# Reading a nanobody interface, one step at a time

Target, a transcriptional regulator from Pseudomonadota (possibly one domain of it): MLEEALDAFVNNDLETGKLLLRDYANANVGFETLGEQLHKSPKSLMRMLSVEGNPRVDNLFAVVSQLKAREGVSLSVRASAGPR
Starting binder, a nanobody of 119 residues: QVQLQESGGGLVQAGGSLRLSCAASGITTNANIMAWYRQTPGKQRERIAIIITPDFAGYVDSVKGRFTISRDDAKNTMYLQMNSLIPEDTAVYYCNLMATIDNENVEFWGRGTQVTVSS

Structure prediction before any mutation:
Amino acid sequence: MLEEALDAFVNNDLETGKLLLRDYANANVGFETLGEQLHKSPKSLMRMLSVEGNPRVDNLFAVVSQLKAREGVSLSVRASAGPR
Amino acid sequence: QVQLQESGGGLVQAGGSLRLSCAASGITTNANIMAWYRQTPGKQRERIAIIITPDFAGYVDSVKGRFTISRDDAKNTMYLQMNSLIPEDTAVYYCNLMATIDNENVEFWGRGTQVTVSS
Repeated sequence: MLEEALDAFVNNDLETGKLLLRDYANANVGFETLGEQLHKSPKSLMRMLSVEGNPRVDNLFAVVSQLKAREGVSLSVRASAGPR
Repeated sequence: QVQLQESGGGLVQAGGSLRLSCAASGITTNANIMAWYRQTPGKQRERIAIIITPDFAGYVDSVKGRFTISRDDAKNTMYLQMNSLIPEDTAVYYCNLMATIDNENVEFWGRGTQVTVSS
């Protein structure tokens, strides 16, 4: 969940926060698609979220905003579920 | 050029509530990250809440469920709603803003506002 990544960042656990963002991106859009949407290479995005990455605030904001928009698409799974 | 000013601090009884505000001026982009920190004497300043977009925030465990961070980009203001206050919440609370300026991450701080929770 994206909230877990922010909770990690607030607790000064930068490696866990970046890992959670990387895992979420991989599971939901993939870095090729994210790169096309943000006009950045997939390698650049993966490096930004790596252990050694130190993302610029504007890039991190853009990544998070795109992933949050994708989270809204995932809500359709709830609407198709049967009862209980 | 970016200036942050906190308000809303004060003395409150345990169990009470306060709402802190942080007014920002000189901001050139909404692509920034805002946070609240607090500091007690003799200890390091600690981040307690962070917000990236109005619907995307994170908290440390000690305040989760009691504090709510929010931002109003039309007013360039961030808030911290503090409920169910306990004496351990007594600290100076600081507003923080991080942004990219001239391709570098830059951090800005407010002066801080004192919150005192009496038992």

The nanobody's three variable loops, CDR1, CDR2 and CDR3, meet a site formed mostly by helical residues of the target. One stretch offers L2, E3, L6, D7, F9 and V10; another offers V57, D58, F61, V64 and K68, with P55 and R56 in the loop just before it. The surface is therefore greasy in the middle, with charges around it.

In the starting design, CDR2 covers much of the greasy part. The binder's I50 packs against the target's V10, I52 against L6, F61 and V64, and F56 against L2, E3, L6 and V64. From CDR1, A31 rests on F61 and I33 on V57. In CDR3, T100, N103 and N105 form hydrogen bonds around P55 to D58. Framework residues help too: K64 forms a salt bridge with the target's D7, and R47 bonds to the backbone of F9.

Every structure and every effect described here was computed by scoring modelled interfaces; none was measured in an experiment. Each step applies its mutations to the running best, the most favorable design so far, which at first is the starting design.

## D55N and F56N

What happens if two neighbors in CDR2 both become asparagine, removing a negative charge at 55 and an aromatic ring at 56? The pair is predicted to be neutral, so the running best stays as it is. D55 packs against the target's K68, while N55 hardly reaches it. F56 touches L2, E3, L6 and V64; N56 keeps only V64 and adds K68. The lost contacts would suggest a penalty, and the remaining ones don't explain why none appears.

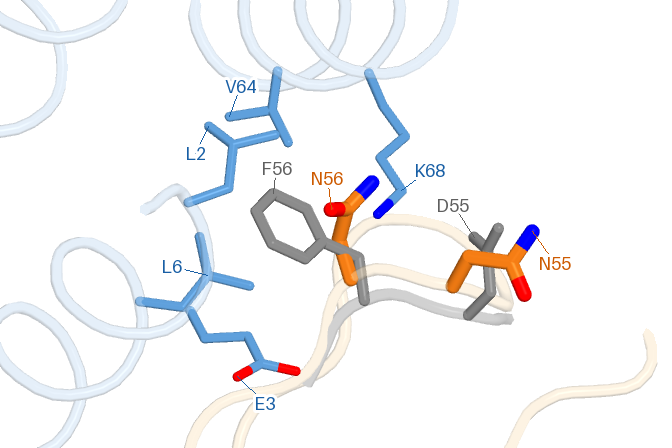
Close-up of D55N and F56N beside the target's L2, E3, L6, V64 and K68, with the old side chains gray, the new ones orange and the target's residues blue. Throughout, dashed lines are the polar contacts of just the one model drawn; only those that persist from model to model count as bonds in the text.

## I50Y and I52M

Can the greasy center of CDR2 take a larger, partly polar tyrosine at 50 and a flexible methionine at 52? Together these mutations are predicted to be harmless, with no real gain, and the running best is unchanged. Y50 keeps I50's contact with the target's V10 and adds L6 and D7, including a hydrogen bond to D7. M52 holds the same three partners as I52: L6, F61 and V64. Elsewhere, Y59 loses its backbone hydrogen bond to D7 and V60 its contact with V10, so gains and losses may roughly cancel.

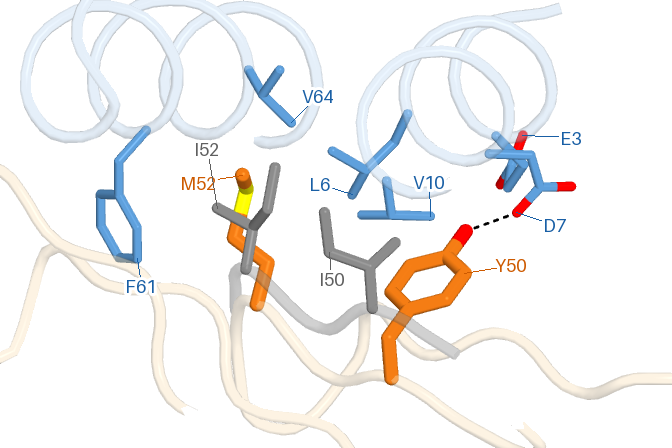
Close-up of I50Y and I52M with the target's E3, L6, D7, V10, F61 and V64.

## T100I and N105D

In CDR3, how does the site respond when T100 becomes a purely greasy isoleucine and N105 becomes a charged aspartate? This step is predicted to destabilize the complex, and the running best stands. T100 hydrogen-bonds to the target's D58 and to the backbone of V57 and D58; N105 bonds to the backbone of P55 and V57. The variant's binding position can't be modelled reliably, so its new contacts are unknown. Isoleucine can't form the hydrogen bonds that threonine's side chain makes, which may contribute, but the pair doesn't show which mutation matters.

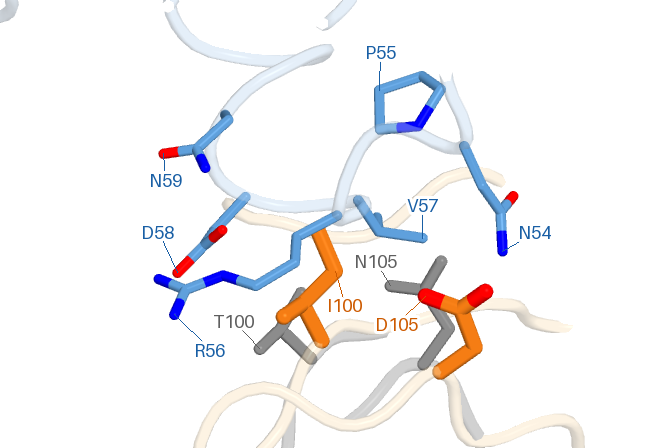
Close-up of T100I and N105D, the variant laid onto the earlier design's pose, with the target's N54, P55, R56, V57, D58 and N59.

## F56I and G58F

Would a branched isoleucine at 56 and a bulky phenylalanine at 58 suit the CDR2 surface? The combination is predicted to be strongly harmful and isn't carried forward. F56 has broad contact with the target's L2, E3, L6 and V64, whereas G58 only grazes L6, D7 and V10. With both changed, the model gives no trustworthy placement. Swapping glycine for a large ring may crowd a tight spot, though the fault can't be pinned on either mutation.

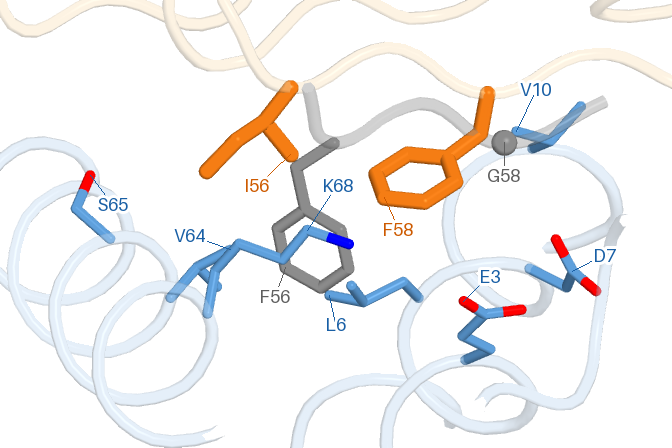
Close-up of F56I and G58F with the target's E3, L6, D7, V10, V64, S65 and K68.

## A57I and G58P

What if two small CDR2 residues, A57 and G58, become isoleucine and the rigid proline? The prediction is strongly deleterious, leaving the running best in place. Both original residues sit close to the target with only light contact, A57 near L6 and G58 near L6, D7 and V10. The variant has no dependable modelled position. Added bulk at 57 and lost flexibility at 58 are both plausible causes, and this step can't separate them.

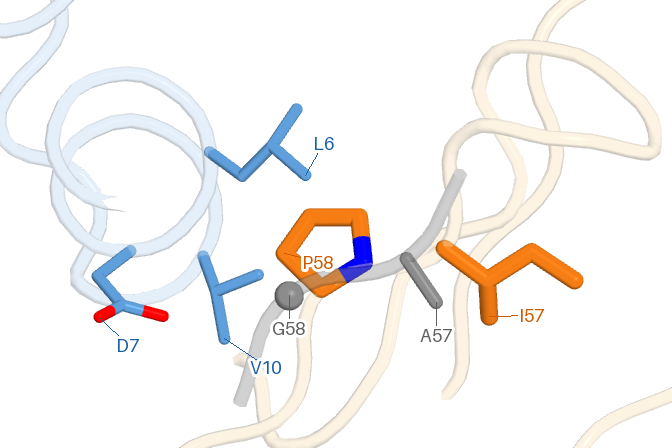
Close-up of A57I and G58P with the target's L6, D7 and V10.

## T53V and N105D

How does the complex respond to a greasier valine at 53 in CDR2, together with aspartate at 105 in CDR3? This pair is predicted to stabilize the complex, and it becomes the running best. V53 keeps T53's contact with the target's F61 and adds S65. D105 still packs against R56 and V57 and still bonds to the backbone of V57, but loses the bond to P55's backbone. A nonpolar valine plausibly suits the ring of F61, though the gain belongs to the pair. From here on, the binder carries V53 and D105.

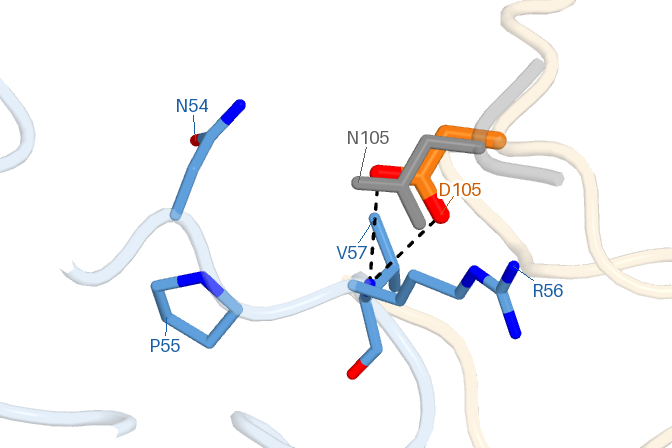
Close-up of N105D with the target's N54, P55, R56 and V57.

## A57M and T100R

Can A57 take a long methionine while T100 takes a long, positively charged arginine? The two are predicted to be severely destabilizing, and the running best holds. A57 lightly touches the target's E3 and L6. T100 packs on D58 and hydrogen-bonds to it and to the backbone of V57 and D58. No reliable arrangement emerges for the variant. Arginine's charge could in principle attract D58, so size is the likelier problem, at one position or both.

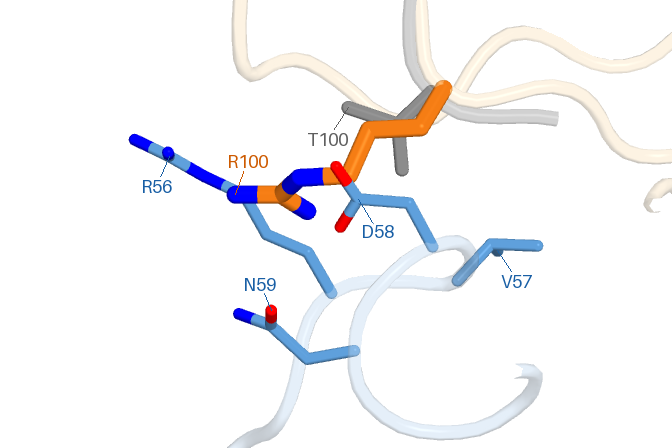
Close-up of T100R, the variant laid onto the earlier design's pose, with the target's R56, V57, D58 and N59.

## A31T and T100I

What follows from adding a hydroxyl at 31 in CDR1 while removing one at 100 in CDR3? The answer is a predicted loss of stability, so the running best is kept. The whole binder shifts on the target. A31 had packed on F61, but T31 has no steady contact; T100's hydrogen bonds to V57 and D58 give way to I100 packing on A62. I33, R47 and I50 now gather on F61, while R47 loses its bond to the backbone of F9. Losing polar bonds at 100 may favor the shift, though A31T could also play a part.

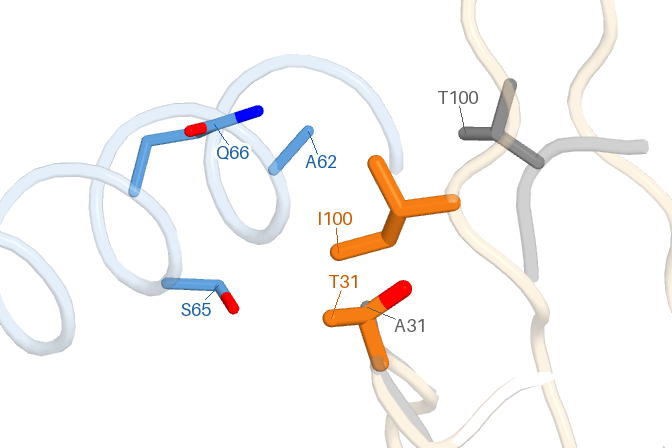
Close-up of A31T and T100I, the old binder laid onto the new pose, with the target's A62, S65 and Q66.

## I52D and D55N

Does CDR2 work with its negative charge moved, in effect, from 55 to 52? The model says this is highly deleterious, and the running best remains. I52 packs among the target's L6, F61 and V64, while D55 only brushes K68. The new design can't be placed with any assurance. A charged aspartate is a poor match for three greasy partners, which makes I52D the likelier culprit, especially as D55N is tolerated alongside F56N.

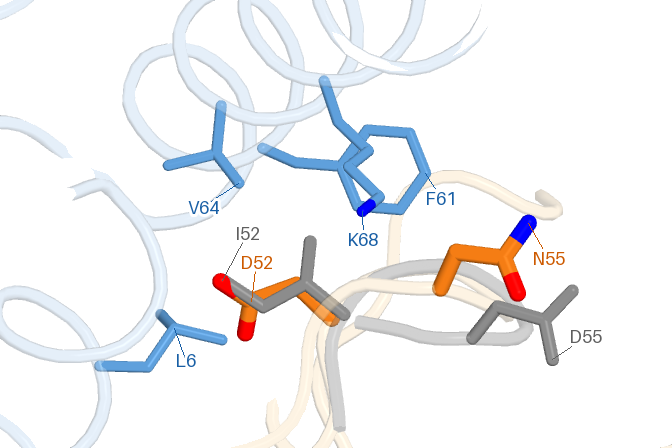
Close-up of I52D and D55N, the variant laid onto the earlier design's pose, with the target's L6, F61, V64 and K68.

## I33F and N103L

What does a larger aromatic residue at 33 do, combined with a greasy leucine at 103? Jointly they are predicted to be very harmful, and the running best is untouched. I33 in CDR1 packs on the target's V57; N103 in CDR3 packs on R56 and hydrogen-bonds to it. The variant's pose is too uncertain to read. Leucine can't supply N103's side-chain hydrogen bond, one possible reason, but I33F may matter as much.

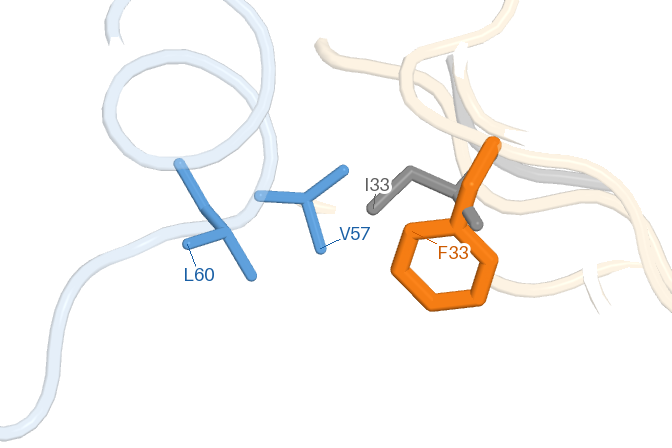
Close-up of I33F, the variant laid onto the earlier design's pose, with the target's V57 and L60.

## I50W and N103W

Could tryptophan, the largest side chain, find extra surface at 50 and 103? With both in place the complex is predicted to be strongly destabilized, so the running best carries on. I50 sits on the target's L6 and V10, and N103 bonds to R56. Once again the binding position is unresolved. Crowding by two large side chains is a reasonable guess, but the step doesn't show where it would occur.

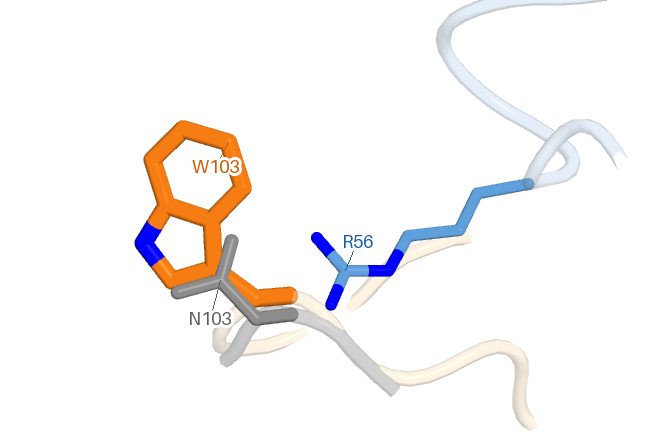
Close-up of N103W, the variant laid onto the earlier design's pose, with the target's R56.

## T100G and N103Q

How much do the CDR3 side chains contribute if 100 is stripped to glycine and 103 is lengthened to glutamine? Enough, it seems, for the change to be predicted harmful, and the running best stays. This variant can be read: G100 keeps only a hydrogen bond from its own backbone to the target's D58, and Q103 hardly touches R56, where N103 had packed and bonded. The lost side-chain bonds fit the poorer prediction, without dividing the blame.

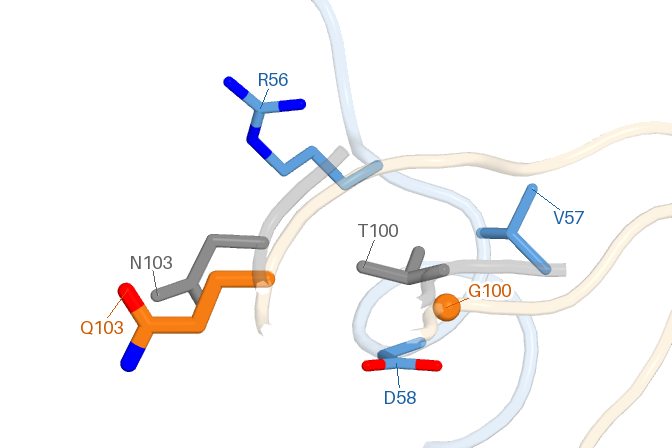
Close-up of T100G and N103Q with the target's R56, V57 and D58.

## I50F and D55E

Is a phenylalanine at 50 acceptable when 55 keeps its charge but gains length as glutamate? This is predicted to be severely harmful, and the running best doesn't change. I50 packs on the target's L6 and V10, and D55 lies at the edge of K68. The variant yields no settled pose. The charge at 55 is preserved, so lost charge can't be the cause; the added size at either position might be.

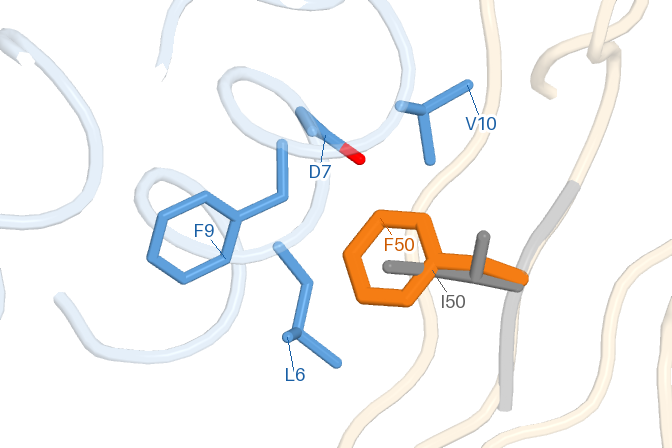
Close-up of I50F, the variant laid onto the earlier design's pose, with the target's L6, D7, F9 and V10.

## D55M and A57F

What if CDR2 becomes greasier and bulkier at once, with methionine at 55 and phenylalanine at 57? The prediction is a large loss of stability, and the running best is retained. D55 has slight contact with the target's K68, and A57 with E3 and L6. How the variant would sit is unclear. A large ring in place of A57's small side chain may not fit, while D55M also gives up the charge facing K68.

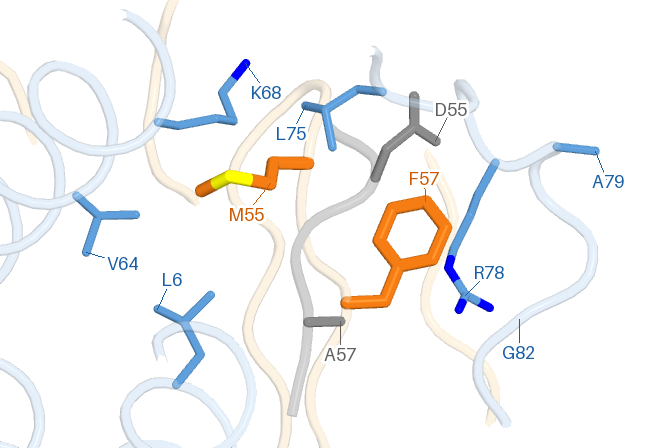
Close-up of D55M and A57F with the target's L6, V64, K68, L75, R78, A79 and G82.

## N30L and A31R

Can CDR1 accept a greasy leucine at 30 and a long, charged arginine at 31? These mutations are predicted to be neutral, so the running best stays put. L30, like N30, only skims the target's F61. R31 keeps A31's packing on F61 and also reaches D58. Opposite charges make that neighbor a sensible one for arginine, yet no overall benefit is predicted.

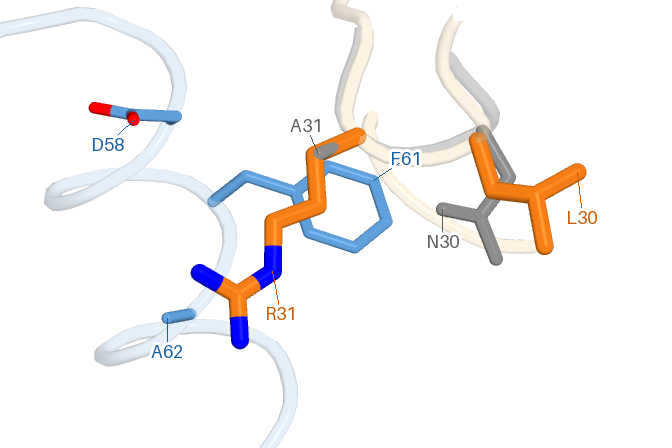
Close-up of N30L and A31R with the target's D58, F61 and A62.

## N32D and M98R

Next, what do two new charges do, a negative one at 32 in CDR1 and a positive one at 98 in CDR3? They are predicted to be strongly deleterious as a pair, and the running best survives. N32 barely meets the target's F61, while M98 packs on V57. The variant has no credible modelled position. Placing arginine's charge against greasy V57 is a plausible weakness, though N32D can't be cleared.

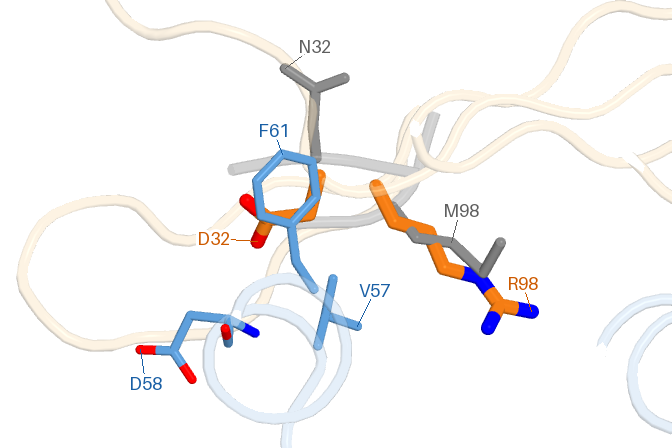
Close-up of N32D and M98R, the variant laid onto the earlier design's pose, with the target's V57, D58 and F61.

## I50F and A57T

How does phenylalanine at 50 fare beside a modest enlargement of A57 to threonine? Poorly: the step is predicted to be highly destabilizing, and the running best is kept. I50 packs on the target's L6 and V10, and A57 lies lightly against E3 and L6. The model can't settle on a binding position. Bulk at 50 may be a problem, but Y50 is tolerated beside M52, so size alone is not a full explanation.

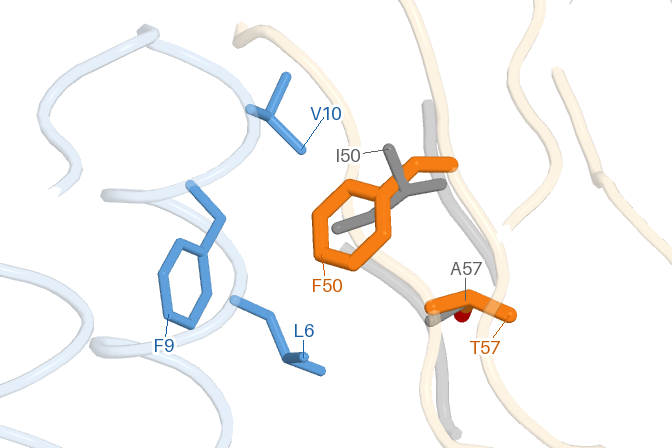
Close-up of I50F and A57T with the target's L6, F9 and V10.

## I33T and T100S

Do smaller or more polar relatives serve at 33 and 100, with threonine replacing isoleucine and serine replacing threonine? The model predicts serious harm, and the running best stands. I33 packs on the target's V57; T100 packs on D58 and makes its hydrogen bonds there and to V57's backbone. The variant's placement is not dependable. Serine retains a hydroxyl, so the weaker greasy contact expected from T33 is a reasonable suspect, but not a proven one.

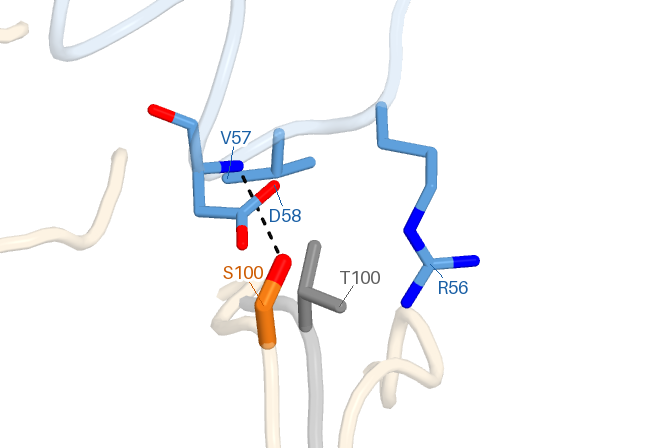
Close-up of T100S with the target's R56, V57 and D58.

## N32M and F56L

What does the site make of methionine at 32 in CDR1 and leucine in place of the ring at 56 in CDR2? The pair is predicted to be strongly beneficial and becomes the running best. M32 still only skims the target's F61, as N32 did. L56 keeps F56's contacts with L2, E3 and L6 but gives up V64 and K68, while the unchanged I33 gains L60. Leucine remains greasy, which suits L2 and L6, but these modest contact changes don't account for so large a gain.

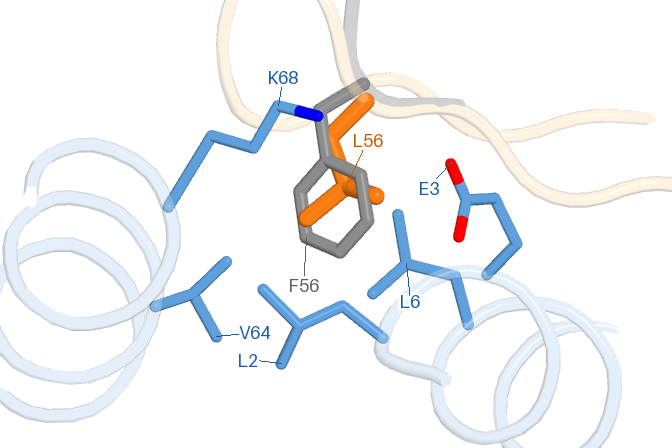
Close-up of F56L with the target's L2, E3, L6, V64 and K68.

## The best design overall

The last running best is the best design overall. It differs from the start by N32M, T53V, F56L and N105D, and is predicted to be far better, with moderate confidence in its modelled interface.

Final binder: QVQLQESGGGLVQAGGSLRLSCAASGITTNAMIMAWYRQTPGKQRERIAIIIVPDLAGYVDSVKGRFTISRDDAKNTMYLQMNSLIPEDTAVYYCNLMATIDNEDVEFWGRGTQVTVSS

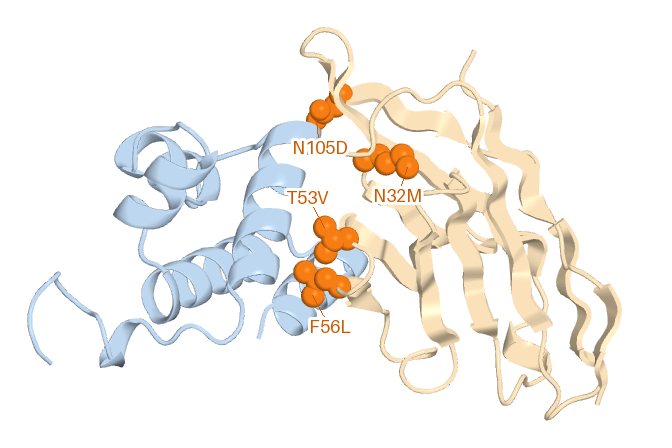
The whole final complex, with the target pale blue, the binder pale orange and the side chains that differ from the start shown as orange spheres.

## What this target wants from a binder

The predictions favor a greasy CDR2 core over the target's L6, V10, F61 and V64. At 50, isoleucine is the safe choice: tyrosine is tolerated with I52M, while phenylalanine and tryptophan appear only in failing pairs. At 52, isoleucine or methionine fits, and aspartate is best avoided. Valine at 53 and leucine at 56 belong to the improving pairs, though neither is tested alone. Asparagine at 56 is tolerated with D55N, so the ring there is not essential.

Positions 57 and 58 look best left as small alanine and glycine. Every replacement tried there falls in a strongly harmful pair, so the pattern is consistent but never isolated. Position 55 is less clear: asparagine is harmless in one pair, and the other failures have suspect partners.

In CDR3, the predictions favor threonine at 100, facing V57 and D58. Isoleucine, arginine, glycine and serine all occur in harmful pairs. Asparagine at 103, bonded to R56, also looks worth keeping, and aspartate at 105 works alongside V53. Greasy M98 suits V57 better than arginine appears to, with N32D as a caveat.

In CDR1, isoleucine at 33 matches V57 and, in the final design, L60; both replacements tried come in failing pairs. Position 31 is more forgiving, since arginine is tolerated there with N30L. Methionine at 32 shares credit with L56. Framework residues R47, Y59, V60 and K64 were never mutated, but their modelled contacts around D7 to N12, including K64's salt bridge with D7, are a sensible part to preserve.